The surface that this binder covered on transcription elongation factor 1 homolog consists of an acidic helix and the loops beside it, with nonpolar side chains lying among the charges. The binder, a 76-residue miniprotein, met it with its second and fourth helices.

Target sequence: MGRRKSKRKPPPKRKNIEPLDQQFNCPFCNHEKSCEVKMDKSRNTAKITCRVCLEDFQTGINFLSEPIDVYNDWVDACETAN

Starting binder: SPEEYAAGLSPIQRRMFIYLVKIIRKYIRQLREAGEIDAADELAKLLIKYVKQGNLKGVRDLSRAVARAVKAAQQQ

Structure prediction before any mutation:
């Protein structure tokens, strides 16, 4: 008796270890990918800096933080600053 | 299409809105490539909803959620 196994799950996927984005467009000068995030997980801090207009932002992070979280914190700060 | 829904935002907010949508679409594509089809579809529906609303806060929240999903998929 052949038991029909459910094969509804996709095949095993190849693990992809490419990092998420580490560079972002600057919200002030609008240069593409001019902002680079540098994360210091040993000090739980990160800094994002535009290489063109030199605007920057520093925020706290944790082990789970990704560069996009730093960028979003900057966006939040820009929005609330009016 | 996100450009037409962002008219109520300030110029800086509009740039952020359009750019975050672009990032979210890229990450949803990565989710599909990782085999997370159902999650990608649900996140795409949320994206369309927030874009049509011109909802910058929704788009920001979604960008965090989709990044978490991509990271989790990479850890499998």
């Amino acid at each position: 008796m052949g038991r029909r196994k459910s094969k509804r799950k996709p095949p095993p996927k190849r693990k992809n270890i490419e990092p998420l984005d580490q560079q972002f467009n600057c919200p002030f000068c609008n240069h593409e990918k001019s902002c680079e995030v540098k994360m210091d997980k040993s000090r739980n801090t990160a800094k994002i800096t535009c290489r063109v207009c030199l605007e920057d932002f520093q925020t706290g992070i944790n082990f789970l933080s990704e560069p996009i979280d730093v960028y979003n914190d900057w966006v939040d700060a820009c929005e609330t600053a009016n | 299409s996100p450009e037409e829904y962002a008219a109520g935002l300030s110029p800086i907010q509009r740039r952020m809105f359009i750019y975050l949508v672009k990032i979210i679409r890229k990450y949803i594509r990565q989710l599909r490539e990782a085999g997370e089809i159902d999650a990608a579809d649900e996140l795409a529906k949320l994206l369309i909803k927030y874009v049509k609303q011109g909802n910058l806060k929704g788009v920001r929240d979604l960008s965090r959620a989709v990044a978490r999903a991509v990271k989790a998929a990479q850890q499998q």

All structures here were predicted, and every verdict on binding was computed from them rather than measured. Each variant was built on the incumbent, the best design up to that point, and replacements always refer to the binder.

## Variant 1: K26→M + R64→V

With K26→M + R64→V, predicted affinity was compromised. In the starting binder, K26 on helix 2 formed a salt bridge with target D21, while R64 on helix 4 paired with target D69, D73 and D76. The variant could not be placed reliably on the target, so its contacts are unknown. Removing positive charges from an acidic interface is a plausible cause, though neither replacement was tested alone.

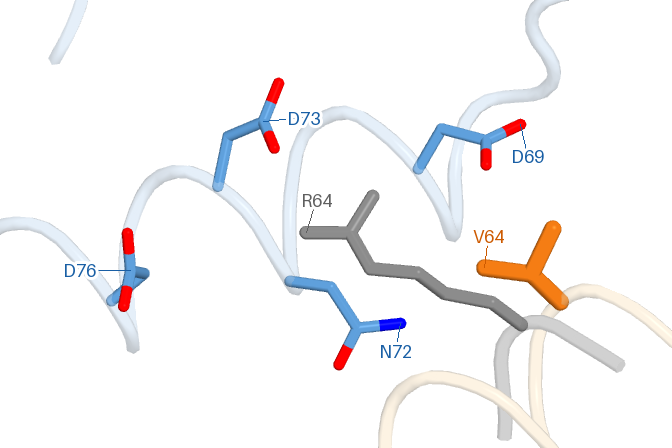
R64→V near target D69, N72, D73 and D76, with the old side chain in gray, the new one in orange and target residues in blue. These views use one predicted model apiece and draw its polar contacts as dashes; the discussion ignores those that don't recur across predictions.

## Variant 2: R15→K + M16→Q

Against the incumbent, R15→K + M16→Q likely tied on predicted binding. On binder helix 2, R15 had hydrogen-bonded to the backbone of target P27, whereas lysine only grazed target N30. Binder M16 had rested against target P27, V75 and C78; glutamine kept V75 and added a hydrogen bond to target N72. Gains and losses may have cancelled, and the starting design stayed.

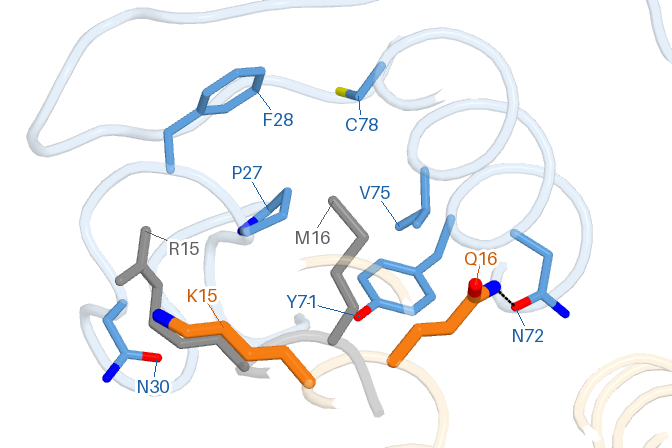
R15→K and M16→Q, with target P27, N30, N72, V75 and C78.

## Variant 3: Q13→L

Carrying Q13→L, the binder was predicted to hold the target far more strongly than the incumbent did. The glutamine, on helix 2, had hardly reached target E79. Leucine settled against both C78 and E79 near the end of the target helix, probably covering the cysteine and the nonpolar stem of the glutamate. This variant became the incumbent.

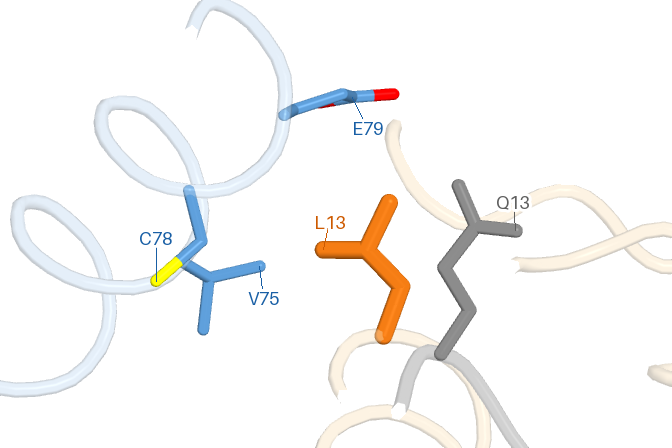
Q13→L beside target V75, C78 and E79.

## Variant 4: L13→R

For the L13→R variant, computed affinity fell steeply. Arginine made a salt bridge with target E79 but gave up C78, and neighboring binder I12 lost its contacts with target P27 and F28. A complementary charge apparently could not make up for the nonpolar packing, so leucine stayed.

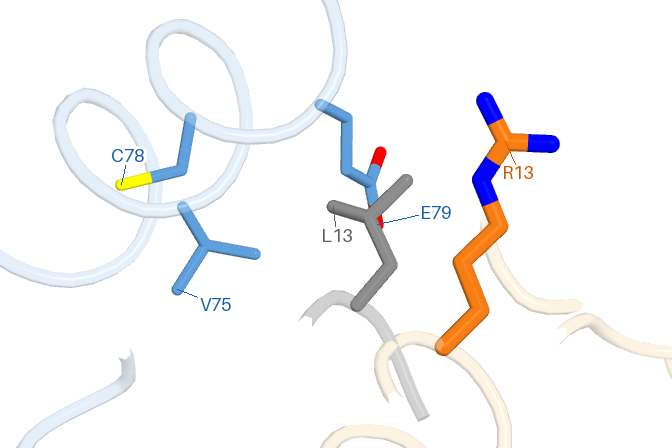
L13→R beside target V75, C78 and E79.

## Variant 5: L56→P

In the presence of L56→P, modelled binding appeared diminished. Binder L56, on helix 4, had leaned on target V75, while proline only brushed target E79. The loss may reflect the missing hydrophobic contact, proline's tendency to disturb a helix, or both.

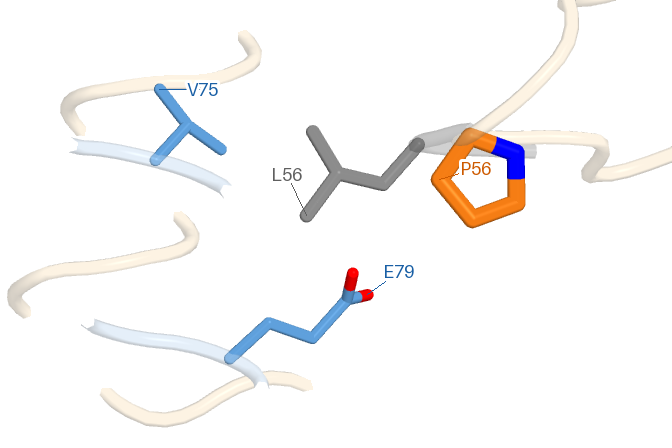
L56→P with target V75 and E79.

## Variant 6: M16→F + E33→K

Predicted affinity was essentially unaltered by M16→F + E33→K. Phenylalanine touched the same target residues as methionine: P27, Y71, W74, V75 and C78. Farther along helix 2, binder E33 had only skimmed target R14, and lysine found no lasting partner. The nonpolar patch seemed to have room for a ring, but neither replacement was kept.

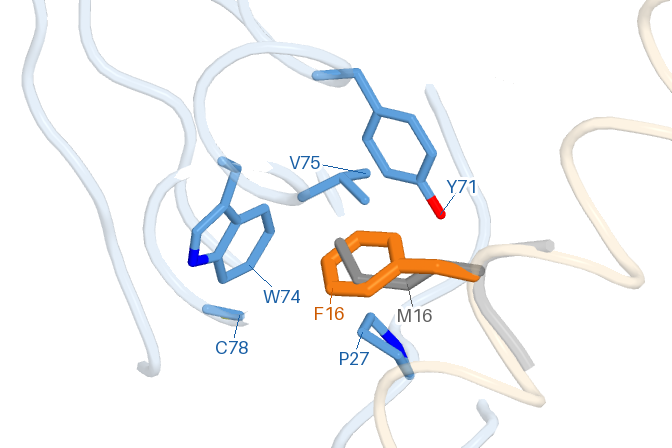
M16→F among target P27, Y71, W74, V75 and C78.

## Variant 7: V70→I + K71→R

Set against the incumbent, V70→I + K71→R was a likely tie in computed binding. On helix 4, isoleucine kept valine's contact with target L20 and also reached target I17, while arginine preserved lysine's salt bridge to target E66. Both replacements conserved the existing chemistry, which may explain the tie. The incumbent remained.

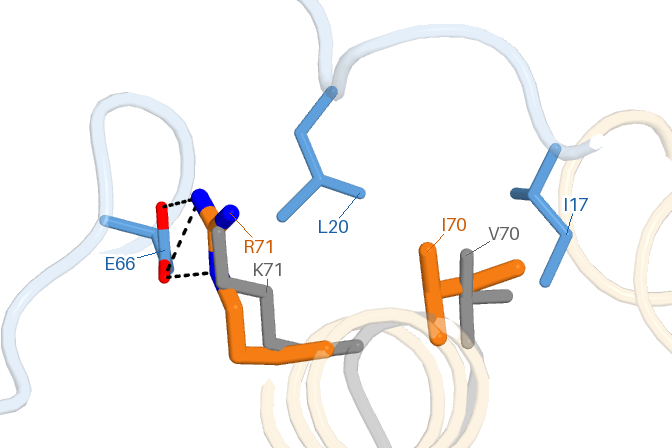
V70→I and K71→R with target I17, L20 and E66.

## Variant 8: A73→V + Q74→L

With A73→V + Q74→L, the binder formed a stronger predicted interaction than the incumbent. At the end of helix 4, A73 had lacked a steady partner, and valine now reached target I17. Leucine at binder position 74 kept glutamine's contact with I17 but lost its hydrogen bond to the backbone of target E18. More nonpolar surface around this loop isoleucine probably helped, and both replacements were carried forward.

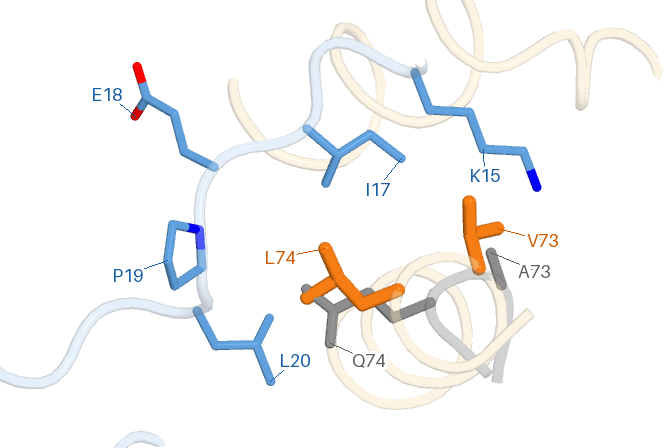
A73→V and Q74→L along target K15, I17, E18, P19 and L20.

## Variant 9: L13→V + Q30→M

For L13→V + Q30→M, expected affinity dropped below the incumbent's. Valine still touched target C78 and E79, while on the same binder helix, position 30 traded contact with target I17 for a glancing approach to target L20. Salt bridges from binder R60 to target E79 and binder R68 to target D69 also disappeared. The shorter valine may fit less snugly, but the cost cannot be assigned to either replacement.

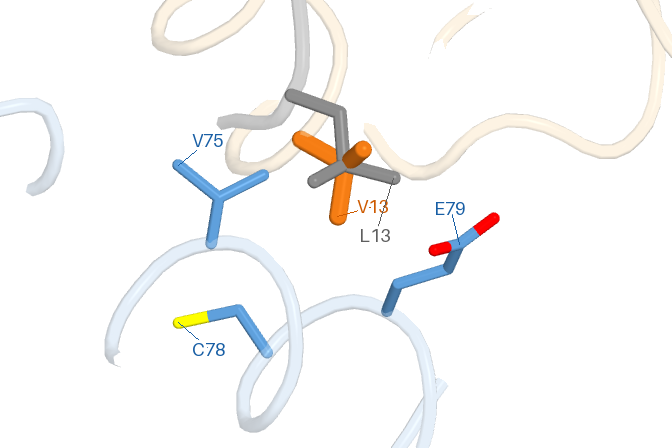
L13→V beside target V75, C78 and E79.

## Variant 10: R15→W

With R15→W present, predicted binding appeared greatly diminished. Binder R15 had lain against target P27 and hydrogen-bonded to its backbone. Tryptophan spread over target N25, C26 and P27 and bonded to N30 instead, while binder M16 lost touch with target W74. The broader contact seems to have been a poor exchange for the backbone bond, and the bulky ring may have disturbed nearby packing.

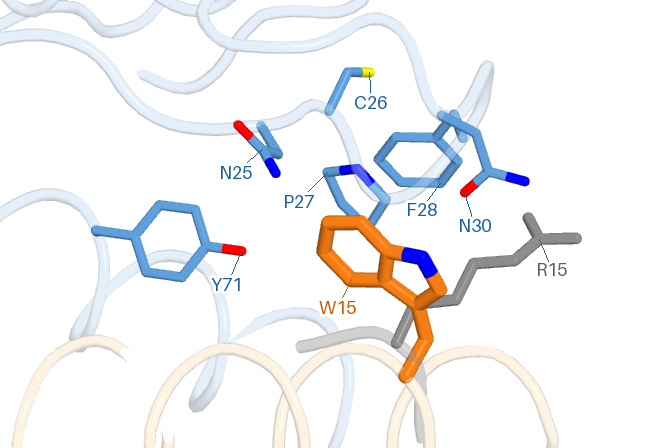
R15→W with target N25, C26, P27, F28 and N30.

## Variant 11: R15→H

Computed affinity was compromised by R15→H, though less severely than by tryptophan. Histidine sat against target C26 and P27 and hydrogen-bonded to target N30, again without the P27 backbone bond. Lysine had also lacked that bond, yet tied when paired with M16→Q, so a flexible, positively charged side chain may matter as much as the bond itself. Arginine stayed.

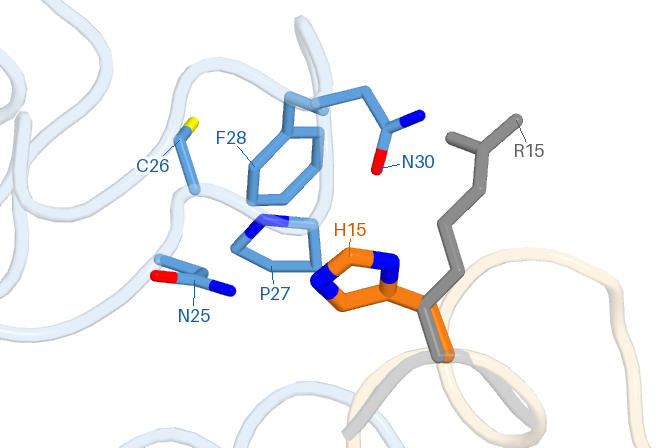
R15→H with target N25, C26, P27, F28 and N30.

## Variant 12: L13→K

Against the incumbent, L13→K likely lost on predicted binding, and by a wide margin. Lysine touched target E79 but not C78, and binder M16 came away from target Y71 and W74. As with arginine, a long, charged side chain seemed to unsettle the nonpolar packing around it.

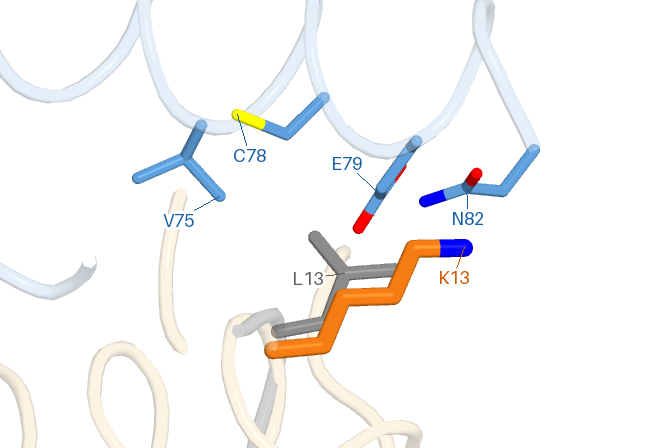
L13→K beside target V75, C78, E79 and N82.

## Variant 13: L13→Y

Carrying L13→Y, the binder made a far weaker modelled interaction than the incumbent. Tyrosine, too, kept target E79 and lost C78. Because it is uncharged, charge alone is unlikely to explain the losses at this position. Leucine's size and shape probably count as well.

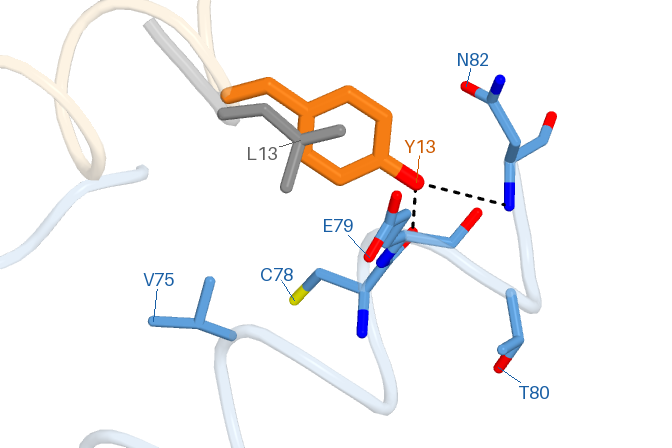
L13→Y beside target V75, C78, E79, T80 and N82.

## Variant 14: L13→E + Y19→E

For the L13→E + Y19→E variant, predicted affinity fell. Binder E13 lost target C78 and put a negative charge next to target E79. Midway along helix 2, binder E19 retained tyrosine's contacts with target F24, N25 and Y71, adding a further hydrogen bond to N25 and a salt bridge to target K33. Earlier variants make position 13 the natural suspect, but the pairing left the effect of Y19→E unresolved.

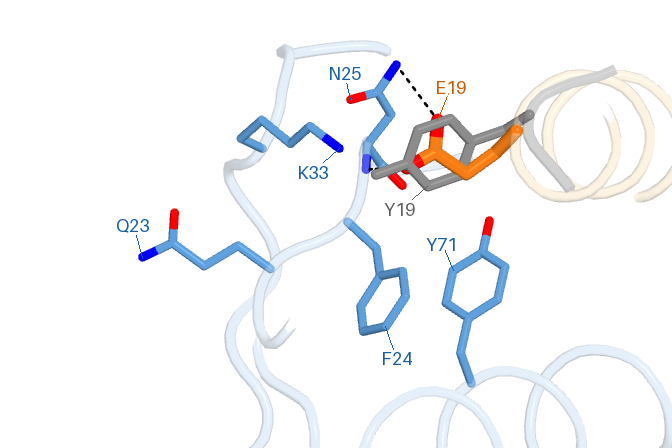
Y19→E with target Q23, F24, N25, K33 and Y71.

## Variant 15: Y19→T

In the presence of Y19→T, computed binding appeared enhanced. Threonine kept only target Y71, giving up tyrosine's packing against target F24 and N25 and its hydrogen bond to the N25 backbone. These local contacts do not explain the gain. Elsewhere, binder I12, L20 and K71 picked up target C78, I68 and L20, respectively, so a smaller side chain may have let the helices seat differently. This variant became the incumbent.

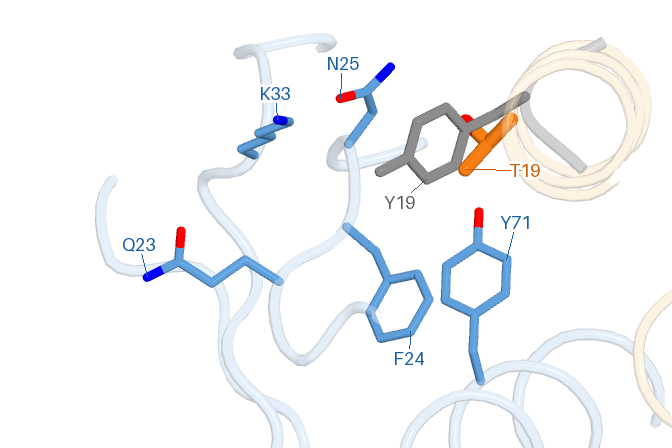
Y19→T with target Q23, F24, N25, K33 and Y71.

## Variant 16: L74→Q

L74→Q left predicted affinity about unaltered. The restored glutamine still touched target I17 and regained its hydrogen bond to the backbone of target E18, while the backbone of binder Q76 bonded to target K15. The tie suggests that A73→V supplied most of the gain in variant 8, although position 19 had changed in between. Leucine was retained.

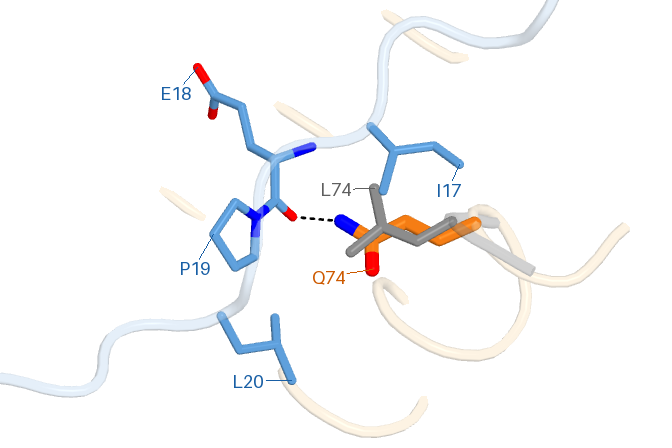
L74→Q along target I17, E18, P19 and L20.

## What this target wants

The best design was variant 15, which carried Q13→L + Y19→T + A73→V + Q74→L. Its interface was modelled with confidence, and its predicted binding was far better than that of the starting design.

Final binder: SPEEYAAGLSPILRRMFITLVKIIRKYIRQLREAGEIDAADELAKLLIKYVKQGNLKGVRDLSRAVARAVKAVLQQ

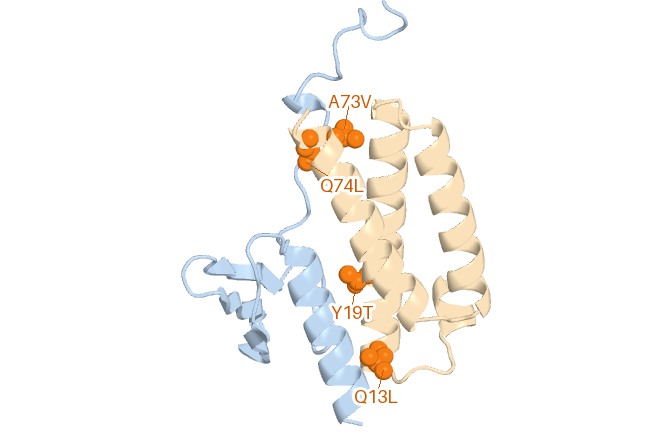
The whole final complex, with the target in pale blue, the binder in pale orange and side chains that differ from the start as orange spheres.

The predictions favor a nonpolar core on binder helix 2, above all leucine at position 13 against target C78 and E79. Beside it, binder I12 and M16 cover the patch around target P27 and C78, and position 16 seemed tolerant of substitution in paired replacements. At binder position 15 they favor arginine, reaching the backbone of target P27, and at position 19 the small threonine over tyrosine. On helix 4, they favor leucine at 56 against target V75 and probably valine at 73 against target I17, while position 74 accepts leucine or glutamine.

Around this packing, the favored design meets the target's acids with positive charges: binder K26 faces target D21, and binder R60, R64, R68 and K71 line the target's acidic stretch from E66 to E79. The predictions argue against removing the charges at binder positions 26 and 64 together, against proline at 56 and against tryptophan or histidine at 15. At position 13, they strongly disfavor arginine, lysine and tyrosine, even where the replacement offers a salt bridge.